The binder covered a patch of β-strands and adjoining loops on a bacterial mannose-6-phosphate isomerase type II C-terminal domain-containing protein. This surface was rich in lysine and glutamate, with a few hydrophobic side chains among them. All structures and binding outcomes described here were computed, and none was measured.

The target sequence was: MMNKIQKPWGHEEIWAQTSNYVGKILVINKGHQLSYQYHQKKEETILVLEGLLEVEFEKSGKREKKILKPGNTFHNPPLQKHRFTALENCRLVEVSTPHLDDVIRLEDNYGRTAE

The starting binder, a nanobody numbered sequentially along its chain, was: QVQLVESGGGLVQPGGSLRLSCAASGSLSDLLLVGWYRQAPGKQRELVAHITRGGTTNYADSVKGRFTISRDNAKNTVYLQMNSLKPEDTAVYYCNEATGVYSVSGKVLGDPYDSWGQGTQVTVSS

The two are predicted to dock like this:
């Protein structure tokens, strides 16, 4: 049974959780985006199941963008600044280390940057 | 393997309009995302606008309010309507599937082996 967590951009469904890893489905509504953010310890990889996802990320001090189709993946090691924007309704699979509360938000369209 | 061919460029006065066409050789519905790009002499190619198969559009800041991207699946064509043209819009315009890597400002940073058509020249001059 999946644990569903509502978000301003859609929702998350936790389908696996152990002391060693977490598996989530992210459902991102068309035209919505996550925060521009990073993790101090959490490492994650996402796989696009449905939709078109724009990933904004930092590389060598510069902010770049990439568009991912179904079947594409994106890896966020610790400290990797990133943001996901749904160009169409998206479903993503995320696998990660078990650091569920490890989020530092740098920019947020929904007012969540205050800690 | 859908080929995209650009047309509709030309010479136009500042303030004028042009409509560019991006004709697909196969089914346009096989492409999830199509973009219009441009490259001025001596500059990097940059994204101008893109449109998803579902009709969602996005525009570079420099063209917002002046350019409109659209797609017509019956005609197998993506259009770029360019209004209020300025001399800085002078460039070769290309259409392509919009899945590469780009800067926040829209500069194309993609693989040097990316396939681009011949493009269509737009010249805005008095």
């Amino acid at each position: 049974m999946m644990n569903k967590i509502q978000k301003p951009w859609g929702h998350e469904e936790i389908w696996a959780q152990t002391s060693n890893y977490v598996g989530k489905i992210l459902v991102i509504n068309k035209g919505h985006q996550l925060s521009y953010q990073y993790h101090q310890k959490k490492e994650e990889t996402i796989l696009v199941l449905e939709g078109l996802l724009e990933v904004e990320f930092e590389k060598s001090g510069k902010r770049e963008k990439k568009i991912l189709k179904p079947g594409n993946t994106f890896h966020n090691p610790p400290l990797q600044k990133h943001r996901f924007t749904a160009l169409e309704n998206c479903r993503l699979v995320e696998v990660s280390t078990p650091h569920l509360d490890d989020v530092i938000r740098l920019e947020d369209n929904y007012g969540r940057t205050a800690e | 393997q859908v080929q995209l061919v650009e047309s509709g460029g030309g010479l136009v006065q500042p303030g004028g309009s042009l409509r560019l066409s991006c004709a697909a050789s196969g089914s346009l519905s096989d492409l999830l995302l199509v973009g219009w790009y441009r490259q001025a002499p001596g500059k990097q190619r940059e994204l101008v606008a893109h449109i998803t198969r579902g009709g969602t559009t996005n525009y570079a800041d420099s063209v917002k309010g002046r350019f409109t991207i659209s797609r017509d699946n019956a005609k197998n064509t993506v259009y770029l309507q360019m209004n209020s043209l300025k001399p800085e819009d002078t460039a070769v315009y290309y259409c392509n599937e919009a899945t590469g890597v780009y800067s926040v400002s829209g500069k194309v940073l993609g693989d040097p082996y990316d396939s681009w058509g011949q493009g269509t020249q737009v010249t805005v001059s008095s």

In the starting model, the binder's CDR1 lay against target Leu52, Ile67 and Lys69. CDR2 hydrogen-bonded to target Lys30 and Glu88, and CDR3 ran along the target strand from Arg63 to Ile67. Each design was compared with its parent sequence, the best obtained up to that point.

The first design, H50V/A98P/T99L, changed one CDR2 and two CDR3 residues that only grazed target Ile67, with His50 also brushing target Leu87. The combination appeared detrimental to predicted binding. No reliable pose emerged, and such light original contacts did not explain the loss.

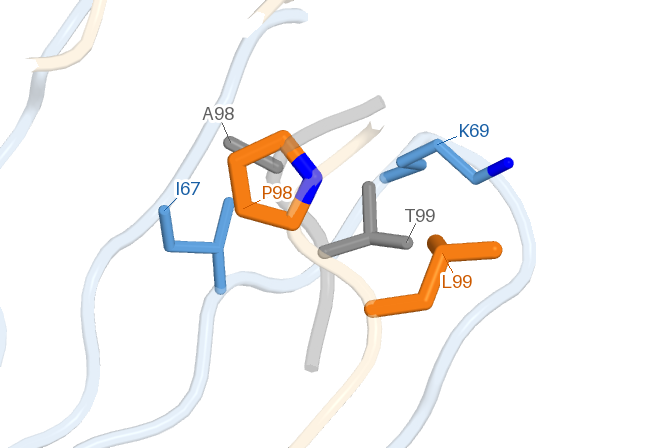
T99L and A98P are shown near target Ile67 and Lys69, with old side chains gray, new ones orange and target residues blue. Only one of the repeated predictions is pictured each time, with dashes for its possible hydrogen bonds; the discussion ignores those that don't recur across predictions.

H50D/Y102V/V104T again altered His50, along with Val104, which rested on target Arg63, and Tyr102. That CDR3 tyrosine hydrogen-bonded to target Glu54, paired backbones with target Lys65, and lay against Lys65 and Ile67. In the prediction, the variant looked like a far worse binder than the parent sequence. It could not be placed with confidence. Losing the tyrosine's contacts was a plausible cause, although the other substitutions may have contributed.

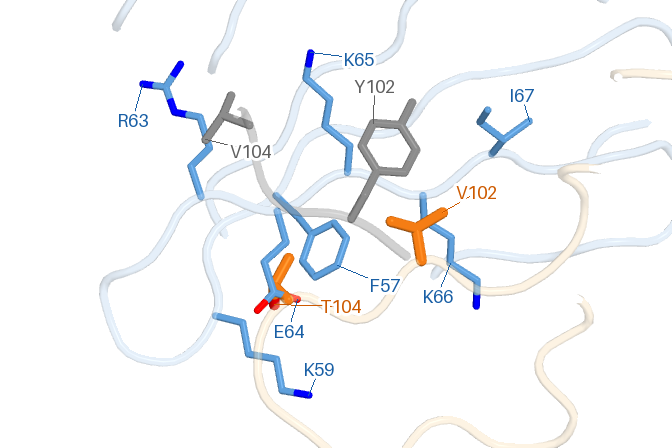
Y102V and V104T are overlaid on the parent pose beside target Phe57, Lys59 and Arg63 through Ile67.

V101Q replaced a CDR3 valine nestled against target Glu64 and Lys66. The binder bearing it was predicted to underperform the parent sequence. Its pose was uncertain. Glutamine may have been a poor compromise, offering neither a compact nonpolar surface nor a charge to complement the glutamate.

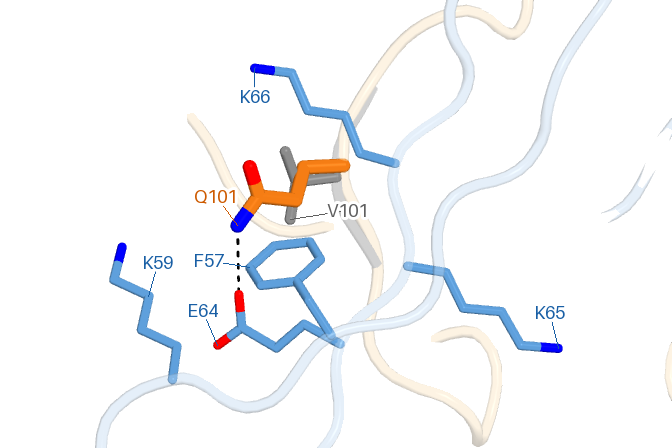
V101Q is shown with target Phe57, Lys59, Glu64, Lys65 and Lys66.

V101L/Y102L put leucines in place of that valine and the tyrosine bonded to target Glu54. The model expected binding to hold. Leu102 lost the contacts with target Glu54 and Ile67 but kept its packing and backbone bond with Lys65. Meanwhile, Leu101 reached target Phe57, and Val104 gained a backbone hydrogen bond to target Lys65. These gains may have offset the losses, but the parent sequence was retained.

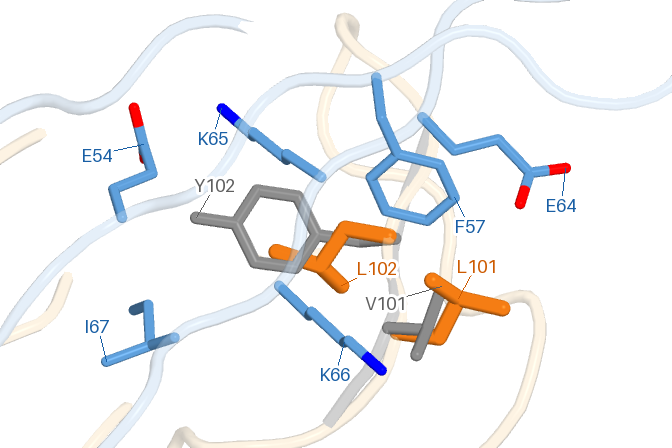
Y102L and V101L are shown with target Glu54, Phe57 and Glu64 through Ile67.

L33G/Y102F removed the CDR1 side chain resting on target Ile67 and the tyrosine hydroxyl available to target Glu54. The pair appeared highly detrimental to computed binding. No dependable pose remained, perhaps because hydrophobic packing and a hydrogen bond were surrendered together.

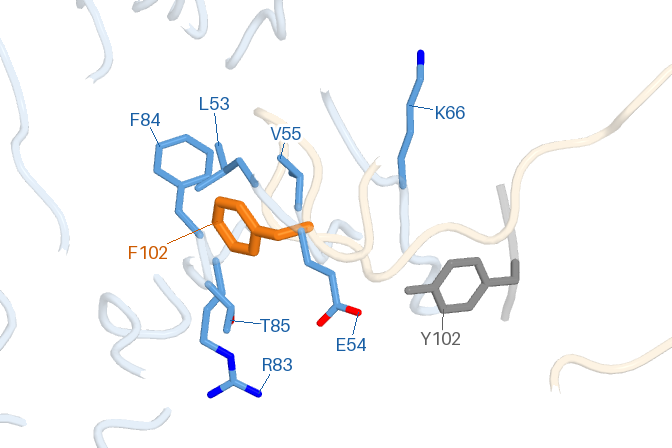
Y102F is overlaid on the parent pose, with target Leu53, Glu54, Val55, Lys66 and Arg83 through Thr85 drawn.

L32Y changed a CDR1 leucine that lay against target Leu52 and Lys69. The variant looked like a better binder in the model and became the parent sequence. Tyr32 contacted target Lys69 and Pro70, while the binder's Leu33 picked up target Leu52. The broad aromatic ring probably suited the proline ring and the aliphatic stem of the lysine.

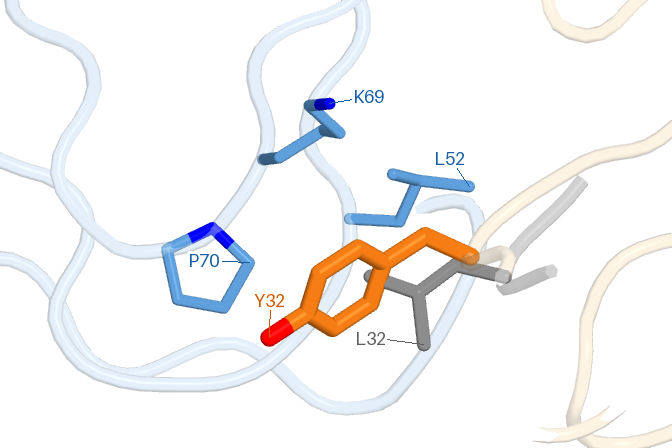
L32Y is shown with target Leu52, Lys69 and Pro70.

In G54H/E97Y/S103D, Gly54 of CDR2 had only skimmed target Glu88, and Ser103 of CDR3 had skimmed target Arg63. Glu97, also in CDR3, had formed a salt bridge with target Lys69. This binder was predicted to fall far short of the parent sequence, and its placement was unreliable. Tyrosine could not supply the negative charge of Glu97, a likely but unisolated cause.

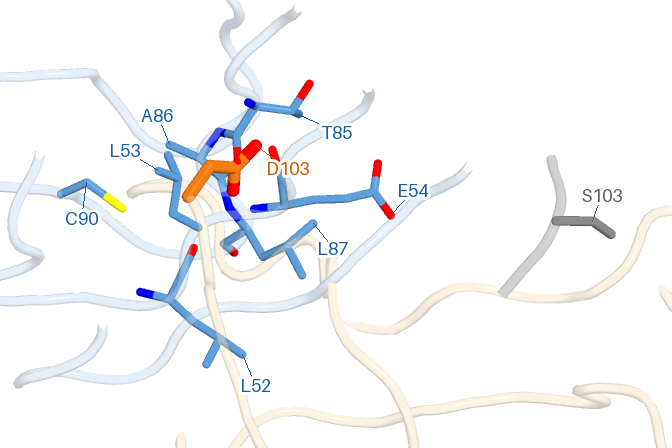
S103D is overlaid on the parent pose, with target Leu52 through Glu54, Thr85 through Leu87 and Cys90 drawn.

L33I exchanged the leucine touching target Leu52 and Ile67 for its β-branched isomer. The model expected binding to rise, and the substitution was carried forward. Ile33 packed against target Ile67 alone, so added contact did not explain the gain. Its more restricted side chain may have steadied CDR1.

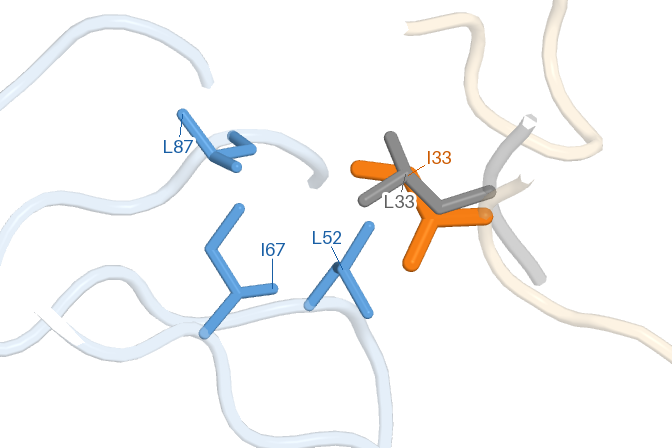
L33I is shown with target Leu52, Ile67 and Leu87.

G54R/V101R placed arginines at the glycine near target Glu88 and the valine against target Glu64 and Lys66. The pair appeared beneficial to predicted binding, and both entered the parent sequence. Arg54 lay against target Glu88. Arg101 kept the Lys66 contact and formed a salt bridge with target Glu64, although it also approached the like-charged target Lys59. Long, positive side chains plausibly suited the two glutamates, but their contributions could not be separated.

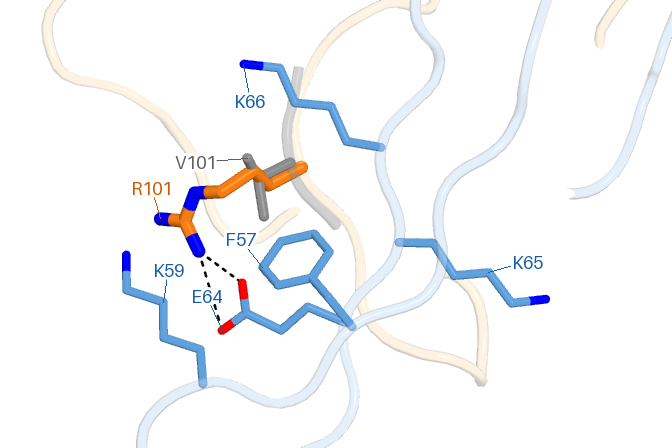
V101R is shown with target Phe57, Lys59, Glu64, Lys65 and Lys66.

A98W enlarged the CDR3 alanine that lightly touched target Ile67. The variant looked like a much poorer binder in the prediction. It had no trustworthy pose, suggesting that there was too little room for an indole ring.

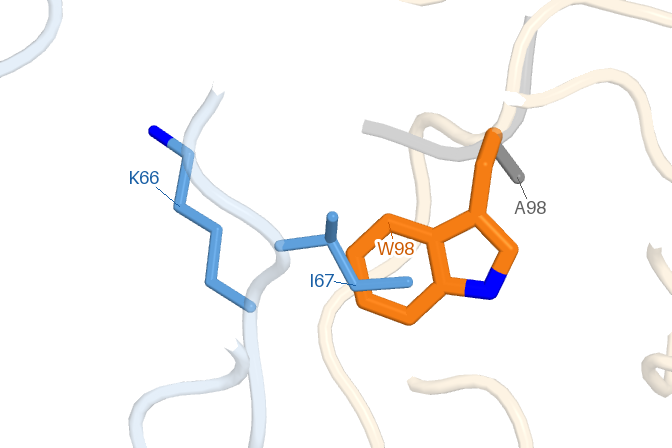
A98W is overlaid on the parent pose beside target Lys66 and Ile67.

Y32L/Y102R replaced two tyrosines. Tyr32 by then covered target Leu52, Lys69 and Pro70, while Tyr102 engaged target Glu54, Lys65 and Ile67. The binder was predicted to underperform the parent sequence by a wide margin, and its position was unresolved. The reversion undid an earlier gain, and Arg102 may also have been repelled by target Lys65.

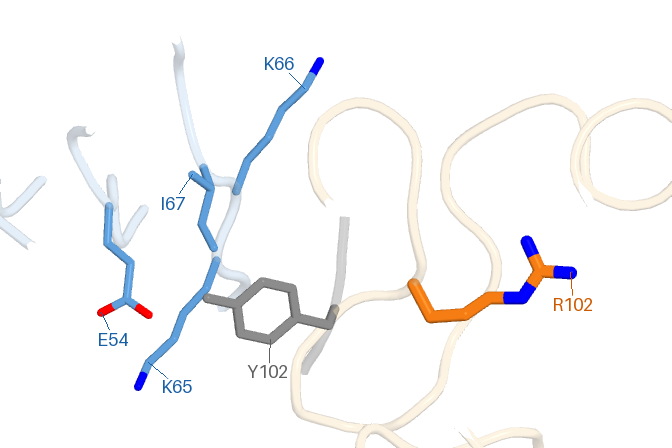
Y102R is overlaid on the parent pose beside target Glu54, Lys65, Lys66 and Ile67.

L109I altered a CDR3 leucine resting on target Glu64. The model expected little change in binding. Ile109 made the same contact, suggesting that either branching pattern served here, and the parent sequence kept its leucine.

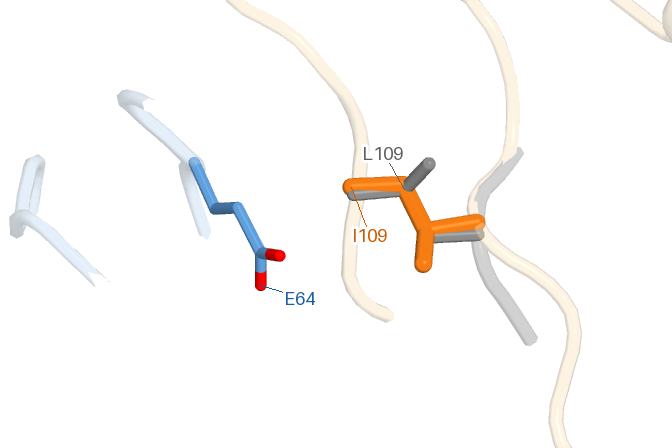
L109I is shown with target Glu64.

A98P/P112G/D114G changed the alanine at the edge of target Ile67 and two CDR3 residues with no lasting target contact. The combination appeared beneficial to modelled binding and became the parent sequence. Pro98 packed against target Ile67, while Ile33 largely withdrew from it. Arg101 traded target Lys66 for Phe57, and Tyr102 took up the Lys66 contact. Neither glycine engaged the target, but they may have let the loop settle around the proline. A98P had also been part of the unfavorable first design, so any benefit probably depended on its context.

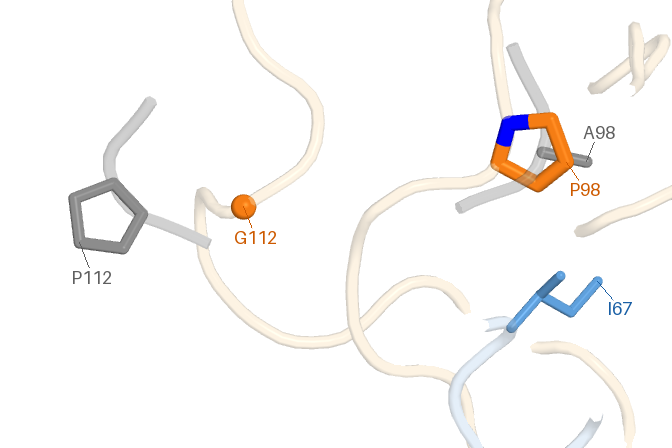
A98P and P112G are shown with target Ile67.

P98F/Y102F replaced the proline on target Ile67 and the tyrosine spanning target Glu54 and Lys65 through Ile67. The variant looked like a far worse binder in the model. The pose shifted, neither phenylalanine held a stable target contact, and Thr52 of CDR2 lost its packing against target Glu88. Crowding at position 98 would agree with the tryptophan result, although the missing hydroxyl could also have mattered.

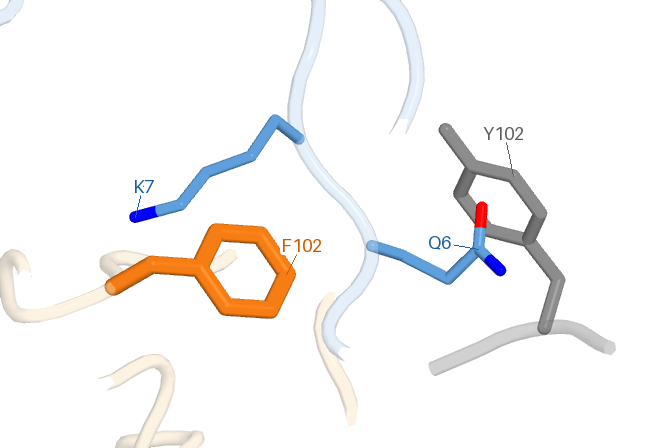
Y102F is shown near target Gln6 and Lys7, with the parent binder overlaid on the new pose.

R101V reverted the arginine that touched target Phe57, formed a salt bridge with Glu64 and sat near Lys59. This binder was predicted to perform like the parent sequence, which kept its arginine. Val101 packed against target Phe57 and Glu64. The salt bridge was thus dispensable here, perhaps because repulsion from Lys59 had offset it. This hinted, without proving it, that Arg54 had supplied the earlier gain.

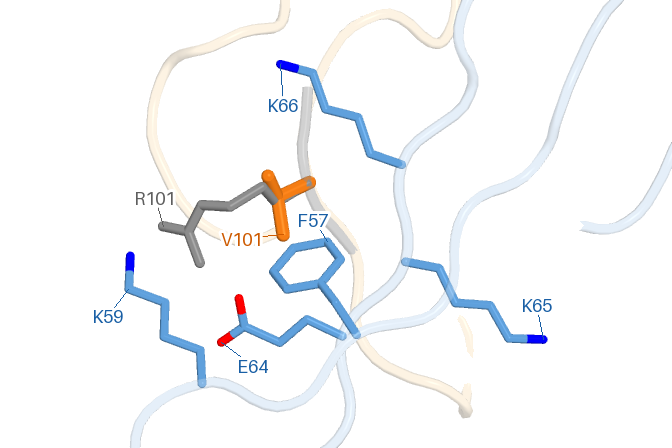
R101V is shown with target Phe57, Lys59, Glu64, Lys65 and Lys66.

In I33Y/T52Y/P98M, Ile33 had only brushed target Leu52 and Ile67, and Pro98 had rested on Ile67. Thr52 had contacted target Leu52 and Glu88, hydrogen-bonding to the latter. The model expected binding to fall sharply and found no convincing pose. Three larger side chains may have overfilled this region and disrupted the threonine's hydrogen bond.

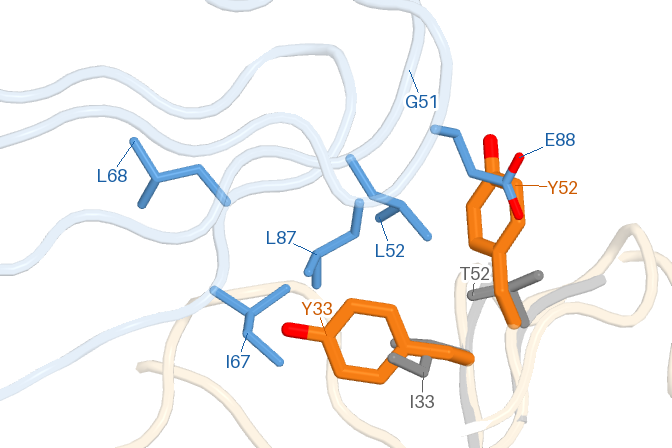
T52Y and I33Y are overlaid on the parent pose beside target Gly51, Leu52, Ile67, Leu68, Leu87 and Glu88.

P98D/T99D/L109F changed the proline on target Ile67, a threonine grazing target Lys66 and the leucine on target Glu64. The combination appeared highly detrimental to predicted binding, and the binder could not be reliably positioned. Placing carboxylates near the hydrophobic Ile67 was probably costly, although the phenylalanine may have shared responsibility.

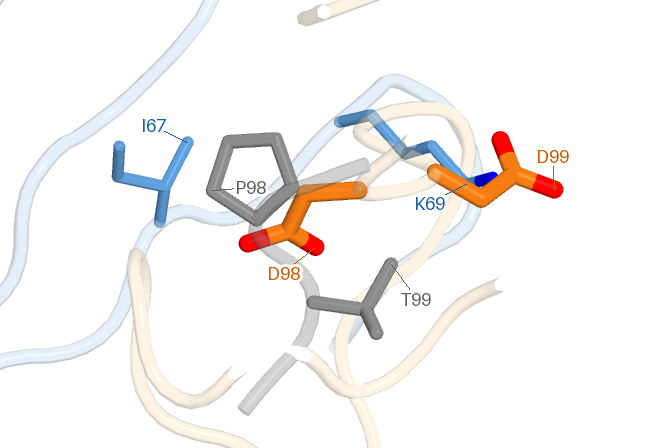
T99D and P98D are overlaid on the parent pose beside target Ile67 and Lys69.

The best design overall carried L32Y/L33I/G54R/A98P/V101R/P112G/D114G. It was predicted to bind far better than the starting nanobody, with a confidently modelled interface.

Its sequence was: QVQLVESGGGLVQPGGSLRLSCAASGSLSDLYIVGWYRQAPGKQRELVAHITRRGTTNYADSVKGRFTISRDNAKNTVYLQMNSLKPEDTAVYYCNEPTGRYSVSGKVLGDGYGSWGQGTQVTVSS

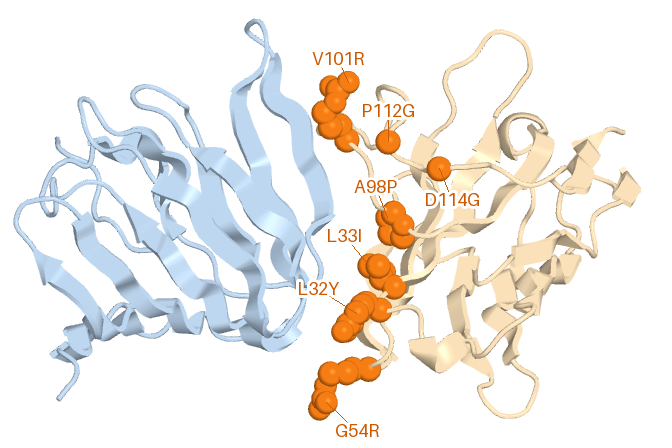
The final complex is shown with the target pale blue, the binder pale orange and the side chains that differ from the start as orange spheres.

The predictions favored a binder that covered the target's hydrophobic spots while pairing with the charged residues around them. In CDR1, they favored an aromatic Tyr32 over target Leu52, Lys69 and Pro70, with isoleucine at position 33. In CDR2, the small hydroxyl-bearing Thr52 and Thr56 hydrogen-bonded to target Glu88, with Thr56 also bonding to Lys30 and the long Arg54 resting on Glu88.

In CDR3, the favored arrangement included an acidic Glu97 opposite target Lys69 and a compact, nonpolar Pro98 on target Ile67, accompanied by glycines at 112 and 114. Tyr102 bonded to target Glu54 and to the backbone of Lys65, while the aliphatic Val104 and Leu109 (or isoleucine) covered target Arg63 through Lys65. Position 101 accepted arginine or valine, but glutamine was disfavored.

The predictions argued against tryptophan at position 98 and, less directly, against other bulky or acidic residues near target Ile67. Designs that replaced Glu97, Thr52 or Tyr102 also fared poorly, except when Leu102 accompanied Leu101 and kept the backbone pairing. Those three positions were only ever changed alongside others, so their individual importance remained an inference.